Editing a minibinder against the UPF0235 protein ASD58_24225

A histidine on a strand, within reach of two binder helices, was the landmark of this site on ASD58_24225, a UPF0235 protein from Burkholderiales. The site also included an arginine, a leucine, a run of lysines and several loops.

Target sequence: MSRSWCSPLPGGVRLAVQIQPNAKKTEVVGVLDDALKIKLAAQPIEGKANEALVKWLAGALGVSRSAVTLTHGQTNKKKLLEVTGVTLDDVGRLLNRSISV

Starting minibinder, 93 residues: SNMLKKKMKRIINKLFEIAERLEKEDPKKSSLYHEMAIVAKWIADGVDEGDIDSMEDDVAKLREQAKKAGDKELARLIKELEKVFRKLKKLSQ

Predicted starting complex, target first:
């Protein structure tokens, strides 16, 4: 079953996320409006939040930062990213651990 | 109005439909339509939530993407979406 917040691409996936900056620690908190909602430990300054999101996603998915590209929402809390080198199953397992059981 | 919002949703559905139809034949073009359909849906959601002014940047992004793609059907659909958005924004003022 496909998830509304991720979809397949050639060689990877597209992720739809909604960030909430200024958190004490970065964590996935659920799905809202067809996006994966992430509390992000970063200041709500556009460049810093975007850098923190990319860094965190790369780490969580086990890929290099160059594999994670922000394609929409540079100035918006709703963001689209492309991640190469992972499958839909990888993303579901790694970002939504309650499903990976 | 409800008619304008329904027209916006029809455009969004058409974008998703084209993306699905192209998935096998032209995955790169399919991916572009899919991305733009998602953004268009976010615009419609923002309109429904009363956040219409905050959607201006997303509309501008769609116009830029459609122009860069050089795809006449995509450009037509996005231009139509923008016309509906402008009418809804005028009515909200």
């Amino acid at each position: 079953m496909s998830r509304s917040w991720c979809s397949p691409l050639p060689g990877g996936v597209r992720l739809a996320v909604q960030i909430q900056p200024n958190a004490k620690k970065t964590e996935v908190v659920g799905v809202l409006d067809d996006a994966l909602k992430i509390k992000l430990a970063a200041q709500p300054i556009e460049g810093k939040a975007n850098e923190a999101l990319v860094k965190w996603l790369a780490g969580a998915l086990g890929v290099s930062r160059s594999a994670v590209t922000l394609t929409h929402g540079q100035t918006n809390k709703k963001k689209l990213l492309e991640v190469t080198g992972v499958t839909l199953d990888d993303v579901g397992r790694l970002l939504n651990r309650s499903i990976s059981v | 109005s409800n008619m304008l919002k329904k027209k916006m949703k029809r455009i969004i559905n058409k974008l998703f439909e084209i993306a699905e139809r192209l998935e096998k034949e032209d995955p790169k073009k399919s991916s572009l339509y899919h991305e733009m359909a998602i953004v268009a849906k976010w615009i419609a959601d923002g309109v429904d939530e009363g956040d219409i002014d905050s959607m201006e940047d997303d509309v501008a992004k769609l116009r830029e993407q459609a122009k860069k793609a050089g795809d006449k059907e995509l450009a037509r659909l996005i231009k139509e979406l923008e016309k509906v958005f402008r009418k809804l924004k005028k009515l909200s003022q």

In the starting design, that histidine, H72, met binder residues V39 and W42 from helix 2 and D58 and K61 from helix 3. Helix 2 also engaged target R14 through S31, H34 and E35. All structures and changes in binding described here were computed predictions, and none came from an experiment. Each step made one edit to the baseline, meaning the best design up to that point.

Step 1. W to Y at position 42 scored above the starting design and became the baseline. The tryptophan had spread across target A16, H72, K78, K79 and L80, whereas the smaller tyrosine rested on just K78 and L80. The binder shifted, bringing its E35 against target R14 and H72 while giving up the salt bridge from its K41 to target D34. The gain may have come from this repositioning more than from the ring itself.

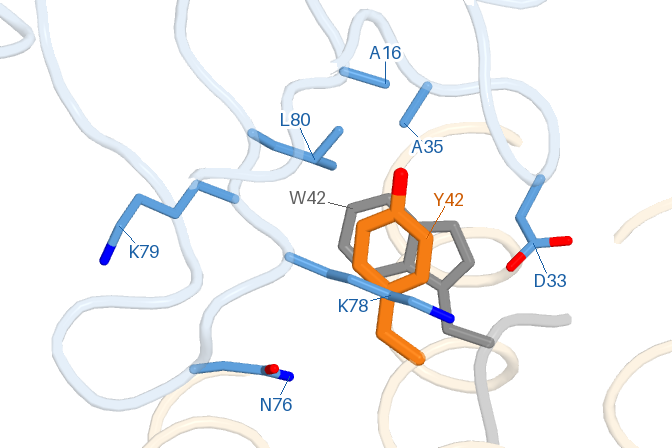
W to Y at position 42, with the old side chain in gray, the new one in orange and target residues, including A16, K78, K79 and L80, in blue. These views use one predicted model apiece and draw its polar contacts as dashes; the description keeps to bonds found in a majority of the models.

Step 2. V to L at position 39 scored far below the baseline. The valine, on helix 2, had lain against target H72 and L80, and with leucine the binder could not be placed reliably. A longer side chain probably did not fit this close approach.

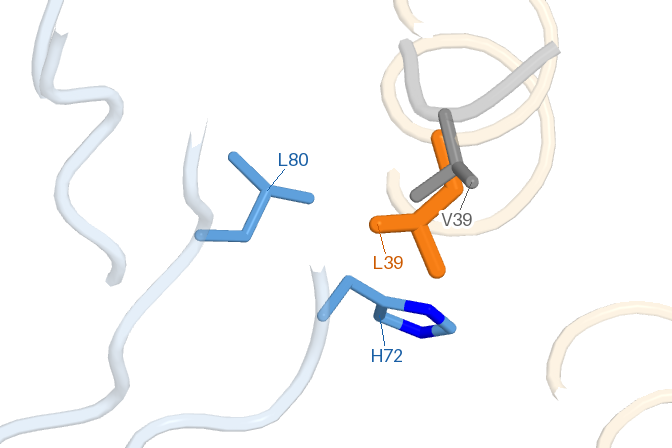
V to L at position 39, overlaid on the earlier pose beside target H72 and L80.

Step 3. K to Y at position 61 put the design below the baseline. Both side chains leaned from helix 3 onto target H72, but binder E35 now lost its packing on that histidine and its salt bridge to target R14. New polar contacts elsewhere, including a salt bridge from binder E49 to target K78, apparently did not compensate.

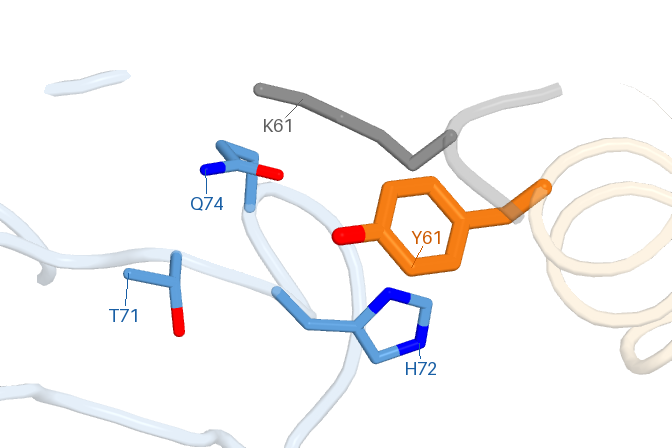
K to Y at position 61, near target T71, H72 and Q74.

Step 4. With I to E at position 12, the design scored above the baseline, and the edit was carried forward. This helix 1 position had no consistent contact with the target before or after, so the contacts did not explain the gain.

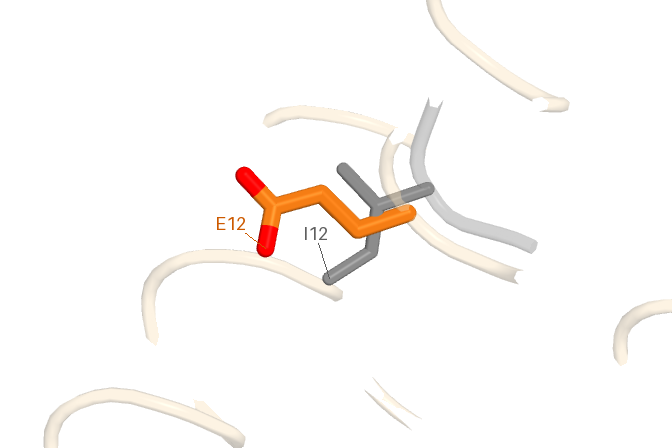
I to E at position 12, with no target residue near enough to show.

Step 5. K to Y at position 61, repeated with E12 in place, scored far below the baseline. Here the lysine had only grazed target T71, H72 and Q74, while the tyrosine settled on H72. Binder E35 again lost its salt bridge to target R14, along with its hydrogen bond and packing with H72. The two attempts suggested that a ring here competed with E35 for the histidine.

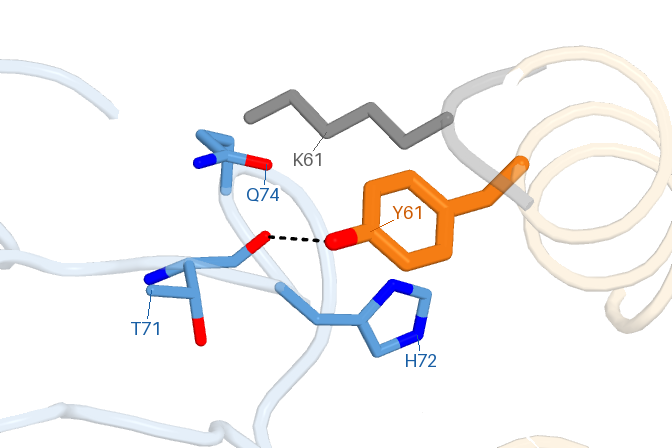
K to Y at position 61, alongside target T71, H72 and Q74.

Step 6. M to I at position 55 scored about level with the baseline and was not kept. The methionine, on helix 3, had rested on target loop residue N76, which the shorter, branched isoleucine scarcely reached. That packing seemed to contribute little.

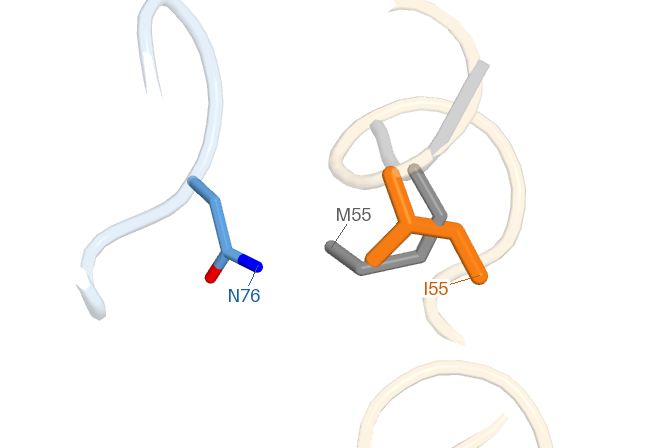
M to I at position 55, next to target N76.

Step 7. Reversing the first edit, Y to W at position 42 made little difference to the score, so tyrosine stayed. The larger ring added target H72, G73 and K79 to its contacts with K78 and L80. However, binder D45 lost its salt bridge to target K78, and helix 3 lost contacts with target T75 and N76. Gains and losses may have cancelled, and tyrosine's earlier advantage appeared to depend on the surrounding design.

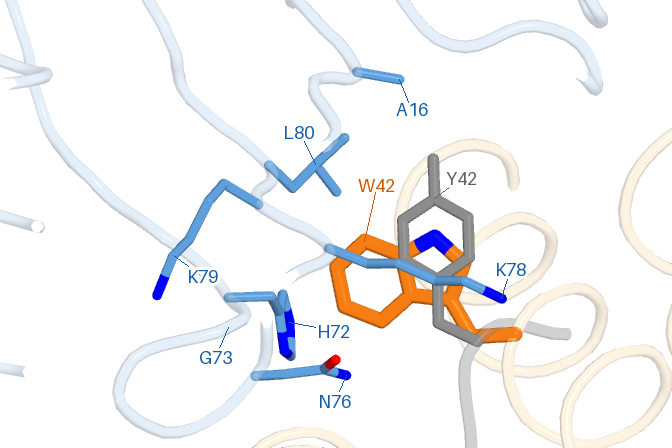
Y to W at position 42, among target H72, G73, K78, K79 and L80.

Step 8. E to A at position 35 dropped the score far below the baseline. From helix 2, the glutamate had lain against two target residues, forming a salt bridge with R14 and a hydrogen bond with H72. Alanine could supply neither bond, and no dependable pose emerged. These interactions seemed to outweigh any repulsion between the glutamate and nearby target E82.

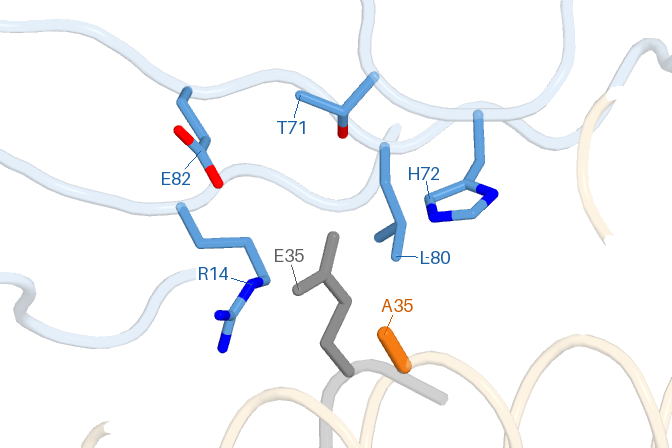
E to A at position 35, overlaid on the earlier pose with target R14, H72 and E82.

Step 9. S to D at position 54 scored far below the baseline. The aspartate kept the backbone hydrogen bond from helix 3 to target T75 and added packing on N76, so the contacts offered no clear cause. One possibility was the cost of drawing a charged group partly out of water without an opposite charge to pair with.

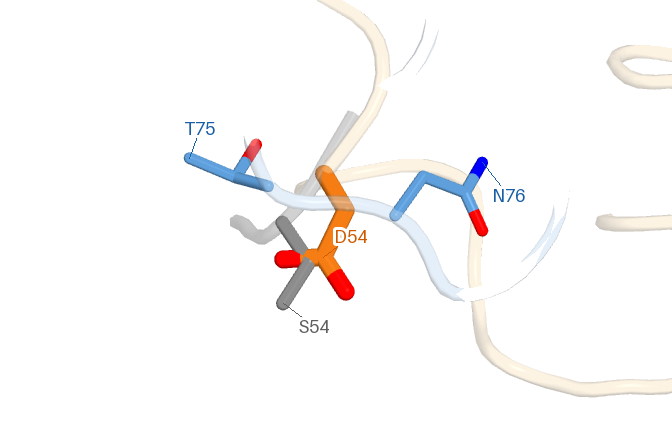
S to D at position 54, beside target T75 and N76.

Step 10. After D to Y at position 58, the design scored far below the baseline. The aspartate had hydrogen-bonded to target N76 and the backbone of G73, and the tyrosine variant had no trustworthy placement. A bulky ring was probably a poor substitute for a compact hydrogen-bond acceptor against this loop.

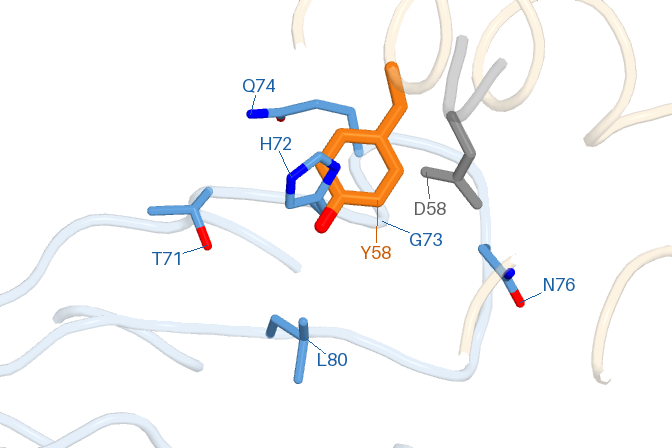
D to Y at position 58, overlaid on the earlier pose near target H72, G73 and N76.

Step 11. S to Q at position 31 came in far below the baseline. The serine had hydrogen-bonded to target R14 through both backbone and side chain. The longer glutamine reached instead to the backbone of target P8 and lay against P10, while binder E35 lost its bonds to R14 and H72. As at position 61, new contacts seemed to come at the expense of more valuable ones.

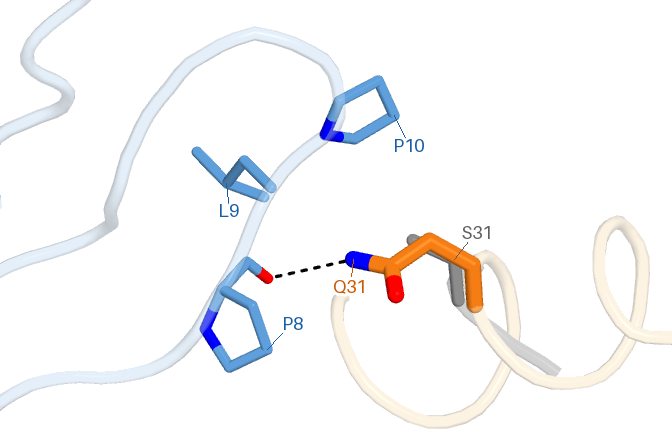
S to Q at position 31 near target P8, L9 and P10, with the old binder overlaid on the new pose.

Step 12. P to L at position 27 scored above the baseline and was adopted. The proline, early in helix 2, had made no lasting contact, whereas leucine covered target P8, L9 and P10. This nonpolar patch suited a hydrophobic side chain, which likely explained the gain. Binder E12 also formed a salt bridge with target R3, although binder S31 lost one hydrogen bond to target R14.

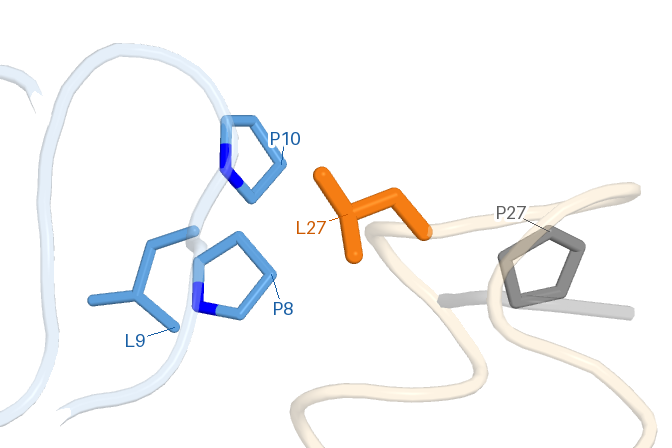
P to L at position 27, against target P8, L9 and P10.

Step 13. D to N at position 58 left the design far below the baseline. In this baseline, the aspartate lay against target H72 and hydrogen-bonded to it and to the G73 backbone. Asparagine only brushed target G73 and N76, and binder L27 lost contact with target P8 and L9. Because the two side chains are similar in size, the result pointed to a need for the carboxylate itself.

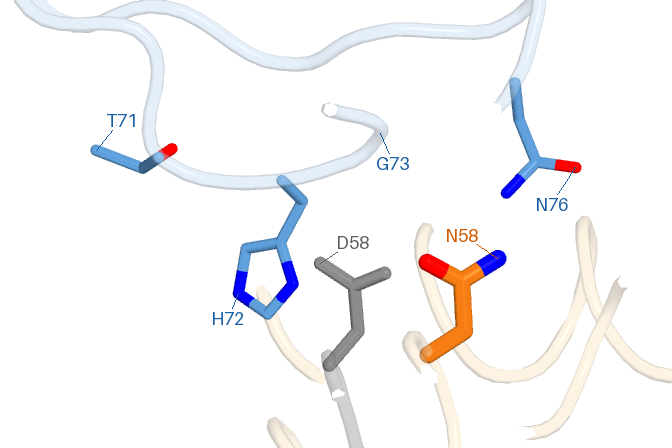
D to N at position 58, with target T71, H72, G73 and N76.

Step 14. Y to F at position 42 scored roughly the same as the baseline, which was retained. Removing the hydroxyl cost a hydrogen bond to the backbone of target K79, but the ring still lay along K78 and now K79 too. Aromatic packing on the lysines' hydrocarbon stems appeared to be enough.

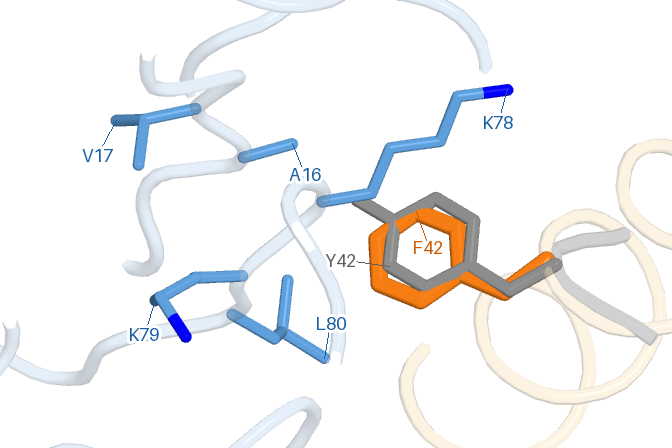
Y to F at position 42, beside target K78, K79 and L80.

Step 15. Q to E at position 65 left the score essentially unchanged and was set aside. The glutamine, on helix 3, had skimmed target H72, and the glutamate made no steady contact. The position was probably too peripheral for the added charge to matter.

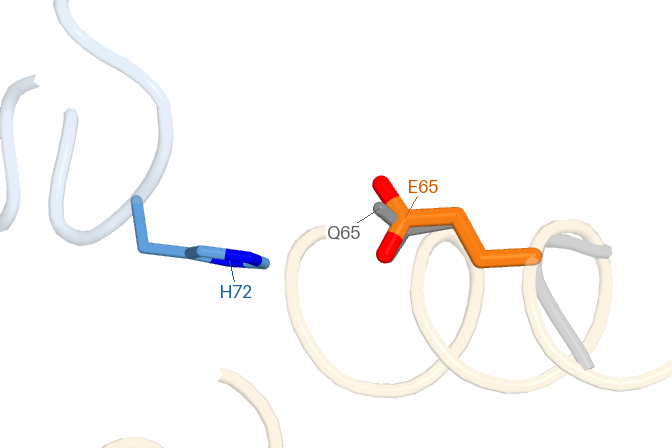
Q to E at position 65, near target H72.

Step 16. D to N at position 45 scored below the baseline. The aspartate, on helix 2, had formed a salt bridge with target K78 while sitting near the like charge of target D33. Neutral asparagine removed both interactions and hardly reached K78, suggesting that the attraction had been worth more than the repulsion cost. The salt bridge from binder E12 to target R3 also disappeared.

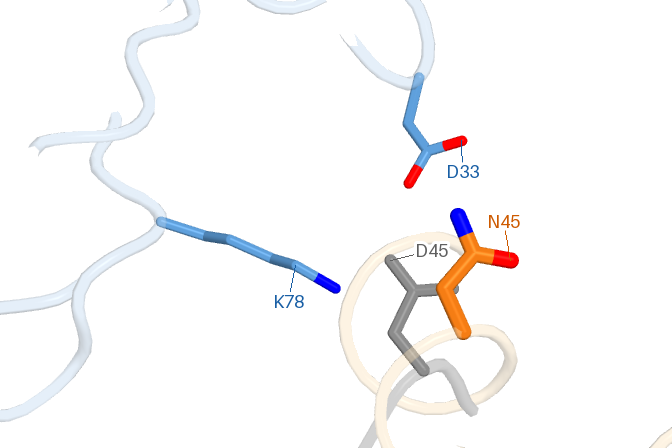
D to N at position 45, with target D33 and K78.

Step 17. L to V at position 27 took the score below the baseline. Leucine had spanned target P8, L9 and P10, but valine reached only P10. The patch seemed to call for length as well as hydrophobicity.

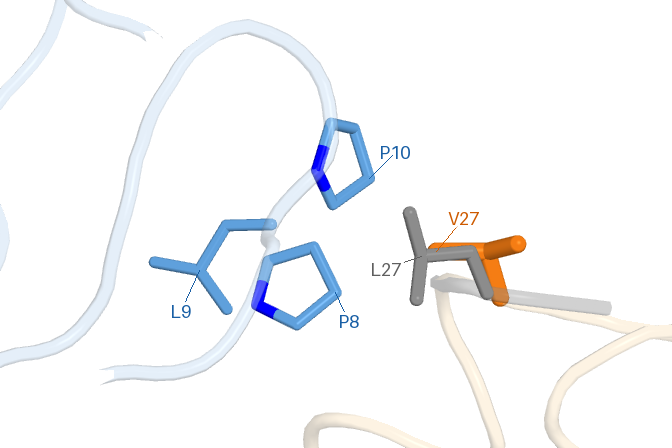
L to V at position 27, beside target P8, L9 and P10.

The best design was the one from step 12, which scored far above the start in predicted binding and had a confidently modelled interface. It carried I to E at position 12, P to L at position 27 and W to Y at position 42.

Final sequence: SNMLKKKMKRIENKLFEIAERLEKEDLKKSSLYHEMAIVAKYIADGVDEGDIDSMEDDVAKLREQAKKAGDKELARLIKELEKVFRKLKKLSQ

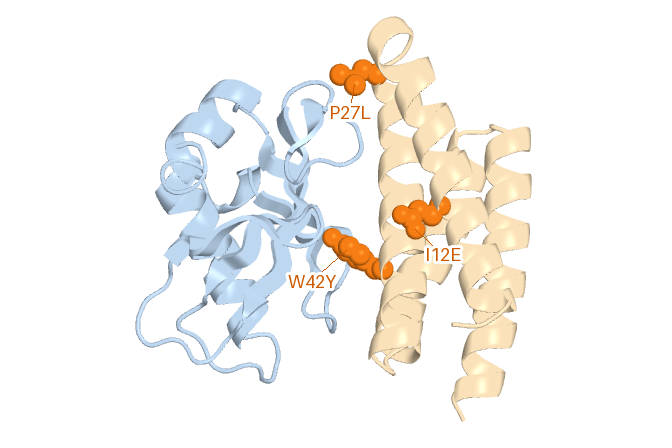
The final complex, with the target in pale blue, the binder in pale orange and the side chains changed from the start as orange spheres.

For this target, the predictions favored an interface built on two binder carboxylates: E35, linking target R14 and H72, and D58, meeting H72 and the G73 backbone. Around them, they preferred a small serine at position 31, a compact valine at 39, serine over aspartate at 54 and a flexible lysine over tyrosine at 61. Farther out, they favored a leucine at 27 long enough to cover target P8 to P10, and a negative charge at 45 to pair with target K78. Position 42 accepted each aromatic ring tried, with tyrosine ahead in only one comparison, while 55 and 65 tolerated conservative edits. Glutamate was preferred at 12, though its salt bridge to target R3 appeared only in later designs. The edits to avoid were those that removed the acids at 35, 58 or 45, or added bulk at 31, 39 or 61, even when the larger side chain made new contacts of its own.